The starting design is a 115-residue nanobody with no confidently predicted way of sitting on its target, a calmodulin-dependent protein kinase from Gigaspora margarita (possibly one domain of it). All structures and binding outcomes here are computed predictions, and none comes from an assay.

The target sequence is: MFNKELLSDVSNDNILRLLYHASIDLEDSEEINEIGCYYQNGIGIEKDEHKAFIHYLKSSEMGSSKGTFQVGYCYENGIDVKKDEAMAFTYYQKSANMGNSKGTFQVGYCFENGIGTKKDEQKAFIYYQQSAEMVSRVG

The starting binder is: EVQLVESGGGLVQAGESLRLSCAASGSLIRRNNSGWYRQPPGKQREGVAAIMFYGSEVYAESVKGRFAISKANAKNTVYLQMNSLRPEDTAVYYCKVDKRGRDYWGQGTQVTVSS

This is the structural model for those sequences.
């Protein structure tokens, strides 16, 4: 039984609800990603980059393109994990393949700057154009 | 060089609104997560709201529905719209940017809400 009183230093009822859902496996990938955001930013709960990364990774494994992007960001910048540009590029590509426009943009950025991949300005342009098309697809 | 400059604080009566601004150097707001934090008198600094670089927002329960975080990438500025202010919202409000896992803080702006 999840006991709110045992988490009295957690001041955000939404965080408490999300943690409860996670404790009984009643969560989706976007809720798990949101828990990561609360931990990463210290909103209503103490900032904890390790817990943020774990939740982003779980969210990614559950199919969240946002969580997948966040894992890539953690690898690019050494957040909770050792900086690893090849892993960052892999996760950004995965996010892009899931249809995330920010992931698609970041793949372009990686090609432009040689982050985790060989520098390739033509591929960078293609990915930037694809990202822009994704954002402009409003019916 | 990282610069964050808060503005928009002041003295207001309960029920009124204020809009805080945080102007950042370079392209810090477009590329990074940012947020607003506050330190009430005699208390620890607490998170108020954050906006991810991709646009998602998270809020402390005490401000949800009253405060709105937003940003203008072209102006490299993040905002906090504070509506229906209460005396317990009295605090120094700080802007923060998380760049590559490092926190950069503004100088703070005082918000005082009288009953």
């Amino acid at each position: 039984m999840f006991n709110k009183e045992l988490l009295s230093d957690v001041s955000n009822d939404n965080i408490l609800r999300l943690l409860y859902h996670a404790s009984i496996d009643l969560e989706d990938s976007e809720e798990i990603n949101e828990i990561g955001c609360y931990y990463q930013n210290g909103i209503g709960i103490e900032k904890d980059e390790h817990k943020a990364f774990i939740h982003y990774l779980k969210s990614s494994e559950m199919g969240s393109s946002k969580g997948t992007f966040q894992v890539g960001y953690c690898y690019e910048n050494g957040i909770d994990v050792k900086k690893d540009e090849a892993m960052a590029f892999t996760y950004y590509q995965k996010s892009a393949n899931m249809g995330n426009s920010k992931g698609t943009f970041q793949v372009g950025y990686c090609f432009e700057n040689g982050i985790g991949t060989k520098k390739d300005e033509q591929k960078a342009f293609i990915y930037y154009q694809q990202s822009a098309e994704m954002v402009s697809r409003v019916g | 060089e990282v610069q964050l400059v808060e503005s928009g604080g002041g003295l207001v009566q309960a029920g009124e609104s204020l809009r805080l601004s945080c102007a950042a150097s370079g392209s810090l707001i477009r590329r990074n997560n940012s947020g607003w934090y506050r330190q009430p008198p005699g208390k620890q600094r607490e998170g108020v709201a954050a906006i991810m670089f991709y646009g998602s927002e998270v809020y402390a329960e005490s401000v949800k529905g009253r405060f709105a975080i937003s940003k203008a990438n072209a102006k490299n500025t993040v905002y906090l719209q504070m509506n229906s202010l209460r005396p317990e919202d009295t605090a120094v409000y700080y802007c923060k940017v998380d760049k590559r896992g490092r926190d950069y803080w503004g100088q703070g702006t005082q918000v005082t809400v009288s009953s």

Residues are numbered sequentially along each chain, not by an antibody scheme. Each candidate is compared with the working design, the best so far, and its changes are kept only if it does better.

Ser56Val and Tyr59Thr in CDR2 come with Lys96Asn in CDR3, all at positions without known contacts. Does this candidate bind more tightly than the starting design? No, predicted binding is weaker. There is still no reliable pose, so contacts cannot explain why.

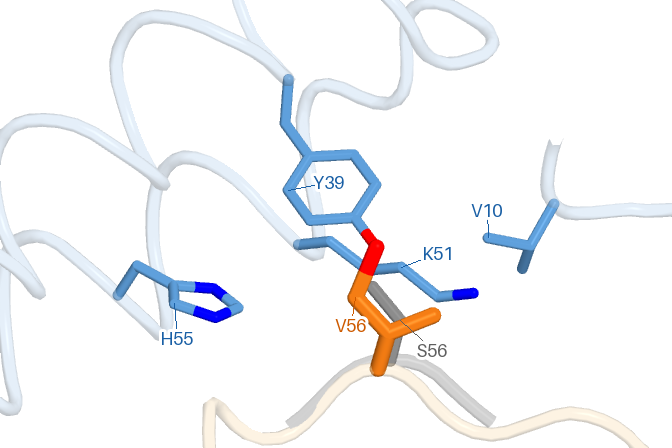
Ser56Val near target Tyr39, Lys51 and His55, with the old binder laid onto the new pose and, as in all close-ups, the old side chain gray, the new one orange and the target blue. Each close-up shows one of several predicted models, with close polar atoms joined by dashes; a bond that most other predictions lack is treated as absent in the text.

What happens when the binder carries Ala50Lys and Tyr54Phe, adding a charge and removing a hydroxyl in the still unplaced CDR2? Predicted binding deteriorates. The pose stays uncertain, and neither change can be singled out.

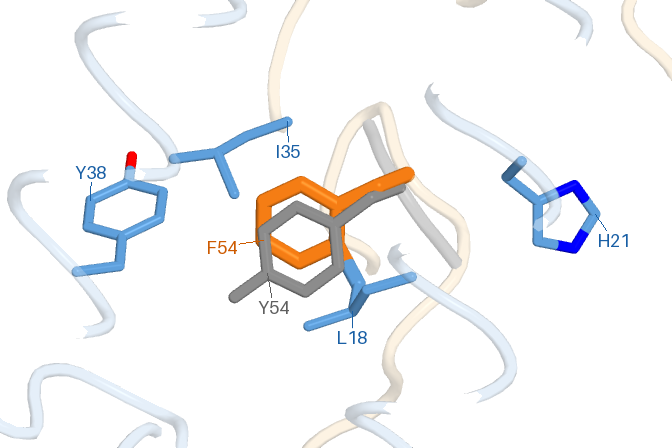
Tyr54Phe near target Leu18, His21, Ile35 and Tyr38, with the old binder laid onto the new pose.

Arg31Val in CDR1, with Asp98Tyr and Gly101Val in CDR3, replaces three residues that have no established partners. Does this do any damage? Yes, binding is expected to suffer. The added hydrophobic surface yields no settled pose.

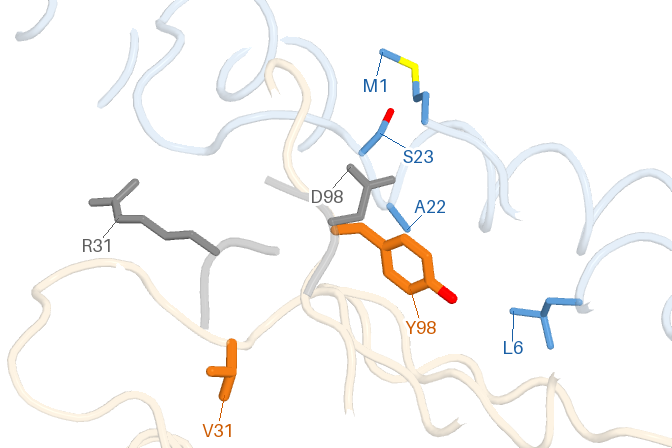
Asp98Tyr and Arg31Val near target Met1, Leu6, Ala22 and Ser23, with the old binder laid onto the new pose.

Ile29Ser and Arg31Leu in CDR1 come with Val58Leu in CDR2, again without known contacts. Would this candidate bind better or worse? Better, by prediction, and it becomes the working design.

A pose now emerges. Binder Leu31 rests against target Phe69, Tyr73 and Gln106, and Leu58 against target Cys37, Tyr38, Asn41 and Ile43, while Ser29 has no lasting contact. Both leucines plausibly suit these partly hydrophobic patches, though the three changes share the credit.

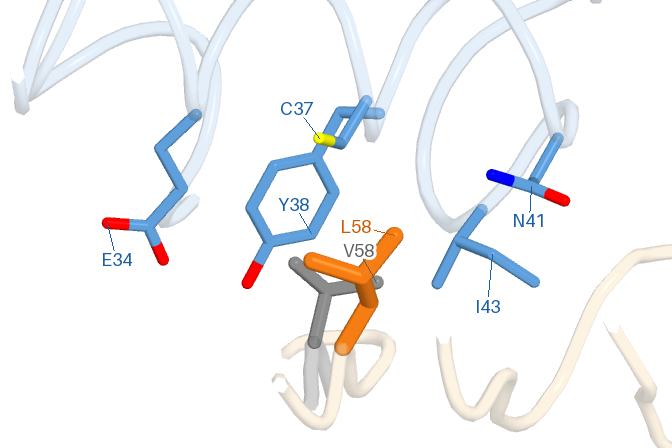
Val58Leu with target Glu34, Cys37, Tyr38, Asn41 and Ile43.

Binder Tyr54 lies against target Lys66 and Lys102 and hydrogen-bonds to Gln70. Does Tyr54Lys bind more tightly than the working design? No, predicted binding is far weaker, and the pose becomes unreliable. A ring can pack along the hydrocarbon stems of those lysines, whereas another positive charge probably repels them.

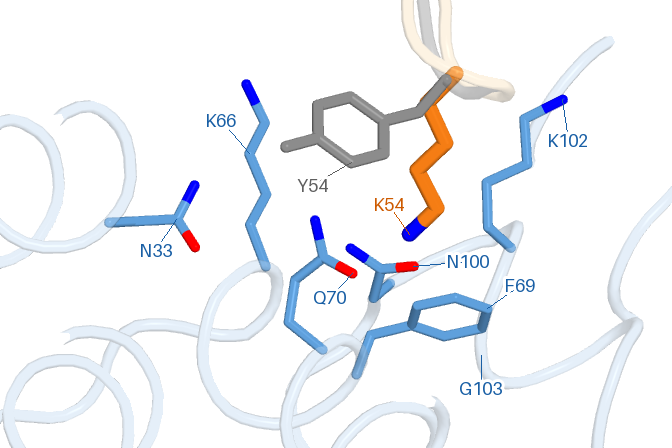
Tyr54Lys laid onto the earlier pose, near target Lys66, Gln70 and Lys102.

Binder Arg30 touches target Phe105, Ala50 touches Asn41 and Ile43, and Leu58 covers the patch around Tyr38. What happens with Arg30Pro, Ala50Lys and Leu58Arg? Modelled binding deteriorates sharply, leaving no dependable pose. Two long, charged side chains may fit poorly beside target Ile43, and proline could also distort CDR1.

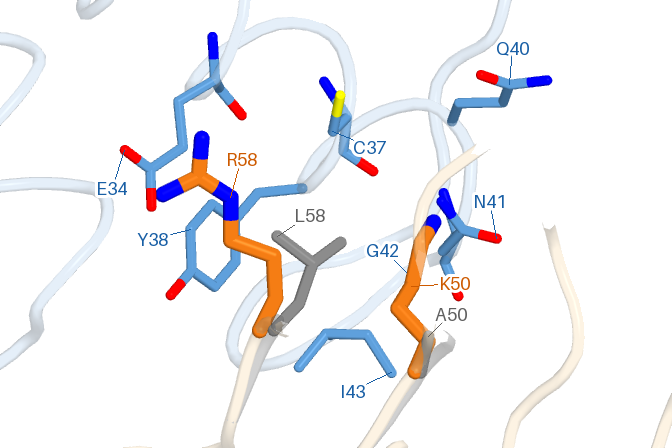
Leu58Arg and Ala50Lys laid onto the earlier pose, near target Cys37, Tyr38, Asn41 and Ile43.

Leu31Phe and Leu58Gln alter the leucines on target Phe69 and Tyr38, while Arg100Lys alters a CDR3 residue that forms a salt bridge with target Glu76. Do they damage the interface? Yes, binding is predicted to suffer badly, and the pose is lost. Extra bulk at 31 or polarity at 58 could be responsible, and even the charge-preserving lysine cannot be cleared.

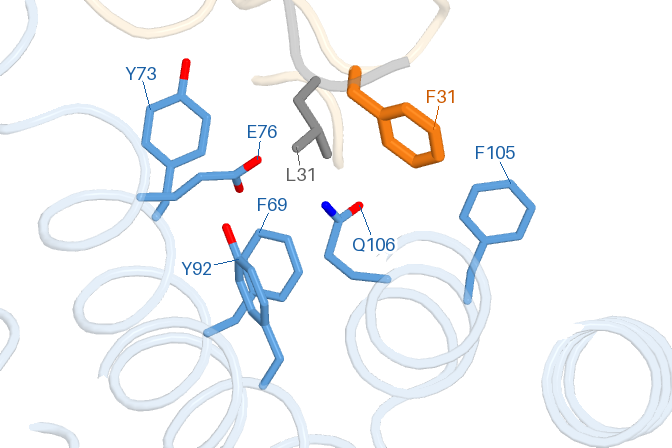
Leu31Phe laid onto the earlier pose, near target Phe69, Tyr73 and Gln106.

Binder Ser56 only grazes target Lys66. Would Ser56Thr bind better or worse? Worse, in the prediction. The threonine holds no steady contact, and nearby binder Tyr54 gives up its hydrogen bond to target Gln70, instead touching Phe69 and bonding to Asn100. One added methyl group seems enough to shift how CDR2 sits.

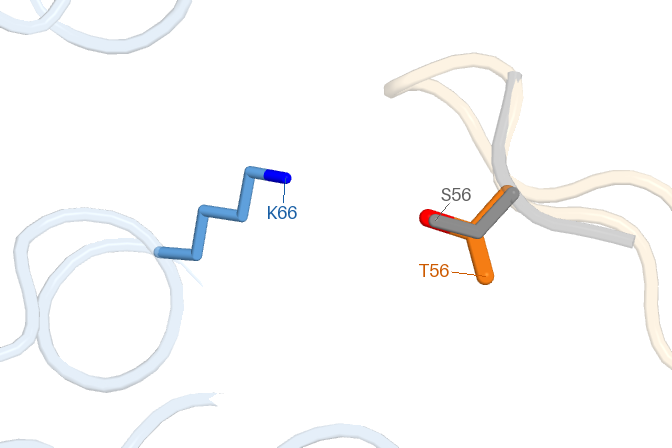
Ser56Thr with target Lys66.

Binder Lys96 sits near the like charge of target Lys47, and Asp98 brushes target Gln40 and Tyr73. Does the candidate with Lys96Asn and Asp98Val bind more tightly? No, computed binding is far weaker, with no trustworthy pose. Any relief from repulsion is apparently outweighed, perhaps because one or both residues help shape CDR3.

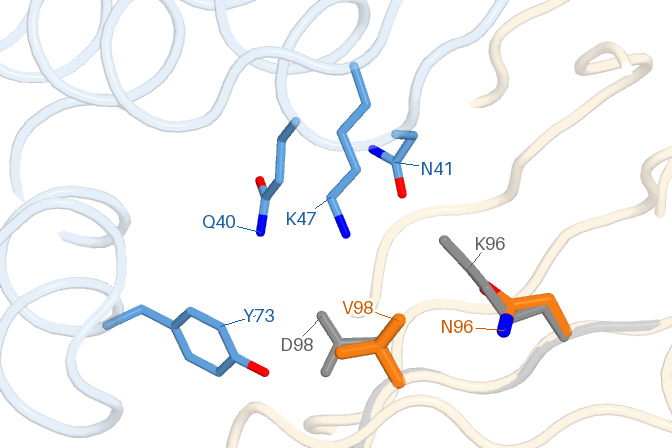
Asp98Val and Lys96Asn laid onto the earlier pose, near target Gln40, Lys47 and Tyr73.

What happens with Arg100Gly, which removes the binder side chain paired with target Glu76? Predicted binding improves greatly, and this becomes the working design.

Gly100 hydrogen-bonds through its backbone to target Tyr73. Glycine allows backbone angles that other residues find costly, so it may let CDR3 settle closer to that tyrosine. An exposed salt bridge, which competes with water, can be worth less than such a fit.

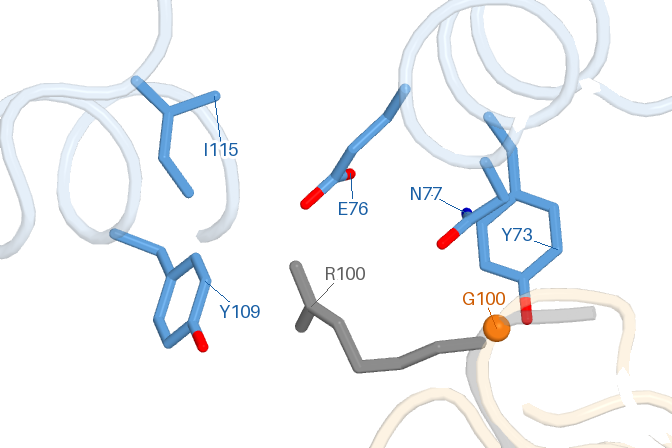
Arg100Gly with target Tyr73, Glu76 and Asn77.

Binder Leu31 touches target Phe69 and Tyr73, Tyr54 now bonds to target Asn33 and Gln70 beside Lys66 and Lys102, and Asp103 forms a salt bridge with target Lys47. Do Leu31Gln, Tyr54Arg and Asp103Phe damage the interface? Yes, modelled binding suffers heavily, and no clear pose remains. Arginine probably meets the same repulsion as lysine at 54, although losing the leucine or the salt bridge may also matter.

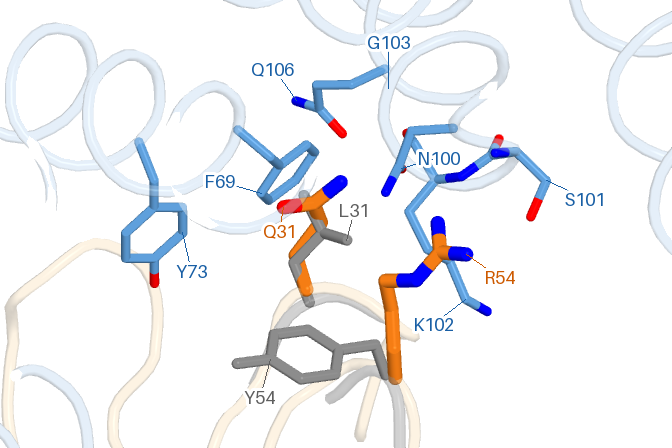
Tyr54Arg and Leu31Gln laid onto the earlier pose, near target Phe69, Tyr73, Lys102 and Gln106.

Binder Leu58 packs against target Cys37, Tyr38, Asn41 and Ile43. Would Leu58Tyr bind better or worse? Much worse, by prediction. The tyrosine keeps Cys37 and Tyr38 and reaches Glu34, but lets go of Asn41 and Ile43, while binder Leu31 parts from target Phe69. The long, flat ring seems to fit this patch less well than a branched leucine.

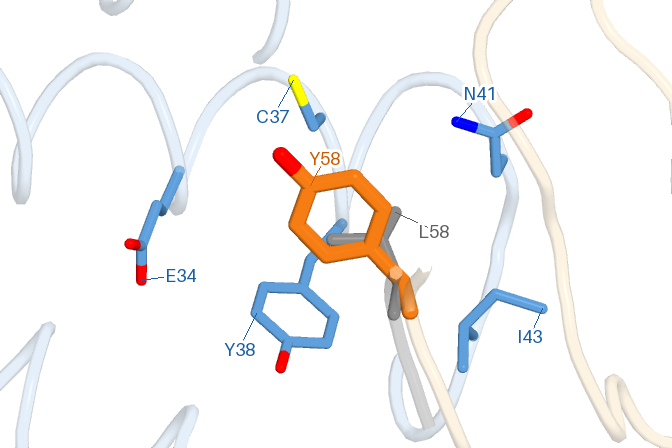
Leu58Tyr with target Glu34, Cys37, Tyr38, Asn41 and Ile43.

Binder Asp98 makes only slight contact with target Gln40 and Tyr73. Does Asp98Ile bind more tightly? No, predicted binding is far weaker, and the pose turns uncertain. Such light contacts hardly explain the loss. Since valine and tyrosine here also appeared in poorer candidates, the site may need a small polar group.

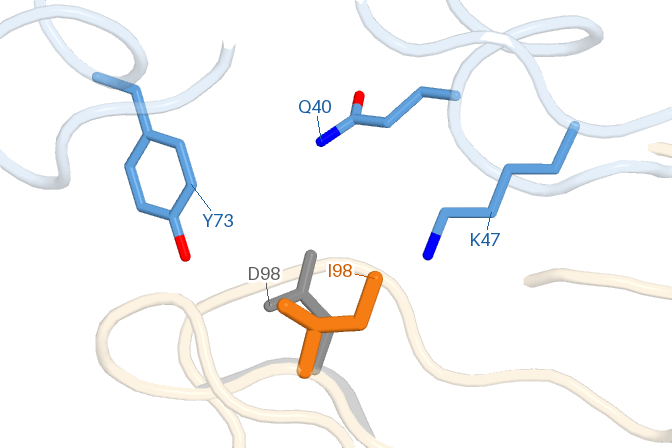
Asp98Ile laid onto the earlier pose, near target Gln40, Lys47 and Tyr73.

Binder Leu31, Asp98 and Gly100 all meet target Tyr73. What happens with Leu31Tyr, Asp98Phe and Gly100Trp? Expected binding deteriorates steeply, with no secure pose. Three large rings may crowd that tyrosine, and the candidate also surrenders both the aspartate and the flexible glycine.

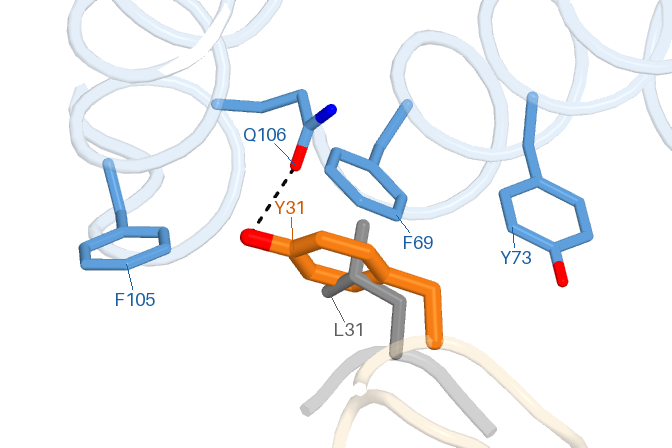
Leu31Tyr with target Phe69, Tyr73, Phe105 and Gln106.

Binder Leu31 lies on target Phe69 and Tyr73, Ser56 skims Lys66, and Gly101 lightly meets Tyr73, Asn77 and Ile79. Do Leu31Ile, Ser56Lys and Gly101Tyr damage the interface? Yes, binding is predicted to suffer severely, and the binder has no settled position. Lysine beside target Lys66 and bulk at 101 are both plausible causes, and the isoleucine cannot be judged separately.

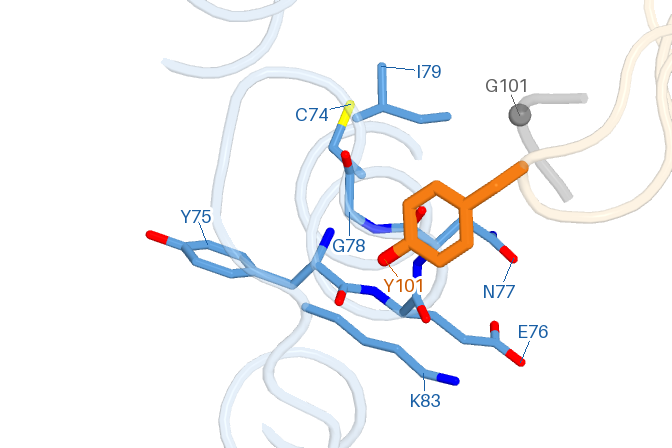
Gly101Tyr laid onto the earlier pose, near target Glu76, Asn77 and Ile79.

Leu31Asn makes the binder's contact with target Phe69 and Tyr73 polar, while Lys96Val removes the charge near target Lys47. Would this candidate bind better or worse? Far worse, as computed, and without a convincing pose. Asparagine may cover the rings poorly, or Lys96 may have a role that its contacts do not reveal.

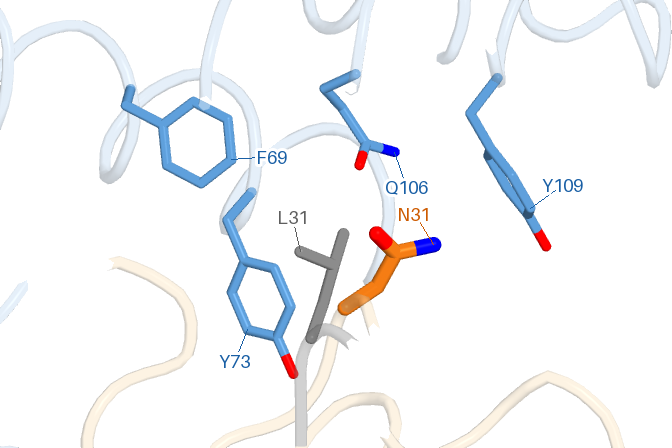
Leu31Asn with target Phe69, Tyr73, Gln106 and Tyr109.

The binder's Asn33 in CDR1 just reaches target Gln40 and Asn41, while its Tyr54 lies against target Lys66 and Lys102 and bonds to target Asn33 and Gln70. Does the candidate with Asn33Ser and Tyr54Trp bind more tightly? Yes, it is predicted to, and both changes are kept.

Binder Ser33 hydrogen-bonds to target Asn41, and Trp54 packs against Cys37, Lys66 and Gln70. Binder Asn32 gains bonds to target Gln40 and Gln70, and Arg30 meets Tyr109, while Leu31 leaves Phe69 and Leu58 leaves Asn41. The shorter serine may let CDR1 approach while the broader ring adds packing, but their contributions cannot be separated.

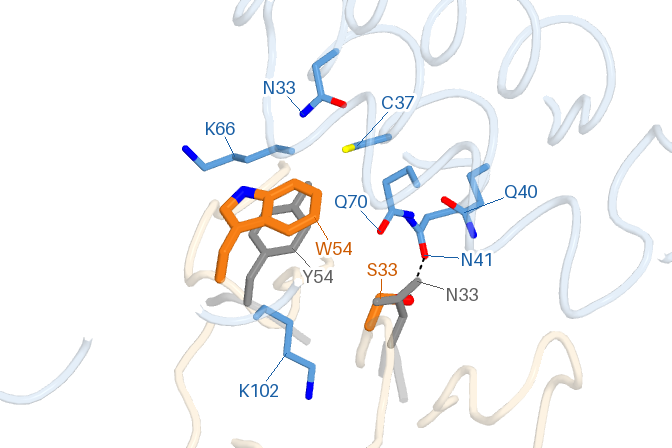
Tyr54Trp and Asn33Ser with target Cys37, Gln40, Asn41, Lys66 and Gln70.

This is the best design overall, with a confidently modelled interface and far better predicted binding than the start. It carries Ile29Ser, Arg31Leu, Asn33Ser, Tyr54Trp, Val58Leu and Arg100Gly.

Its sequence is: EVQLVESGGGLVQAGESLRLSCAASGSLSRLNSSGWYRQPPGKQREGVAAIMFWGSELYAESVKGRFAISKANAKNTVYLQMNSLRPEDTAVYYCKVDKGGRDYWGQGTQVTVSS

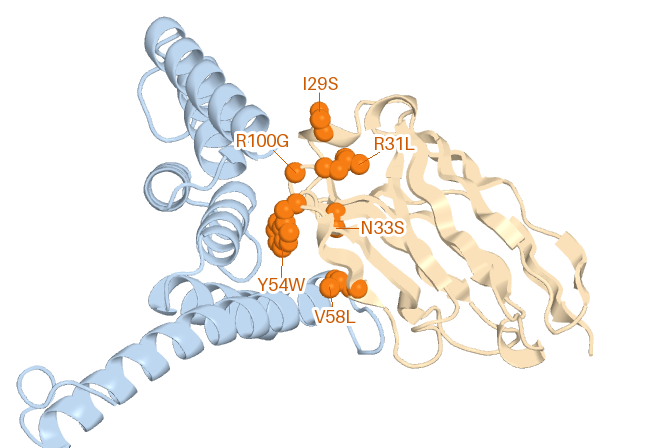
The final complex, with the target pale blue, the binder pale orange and the side chains that differ from the start as orange spheres.

On this largely helical face, the predictions favor hydrophobic packing from CDR2. That means leucine at binder position 58 against target Cys37, Tyr38 and Ile43, supported by Ala50 and Met52, and an uncharged aromatic at 54, with Phe53 alongside on target Phe69 and Lys102. Leu31 arrives with the first clear pose but is not among the final design's main contacts, so its role is less certain.

They also favor small polar residues and close backbone contact around target Gln40, Asn41, Gln70 and Tyr73. Binder Asn32, Ser33 and Asp98 supply side chains for hydrogen bonding, the last now bonded to Gln40 and Tyr73, while Gly100 and Gly101 bond to Tyr73 through their backbones. Binder Asp103 pairs with target Lys47, and framework Tyr37 and Gly47 bond to the backbone of target Asn41 and Gly44.

The predictions argue against positive charge at 54, tyrosine at 58, a greasy replacement for Asp98, even modest branching at 56, and keeping arginine at 100 for its salt bridge. Less directly, since those changes came in groups, they discourage polar residues at 58 and large rings in place of the CDR3 glycines.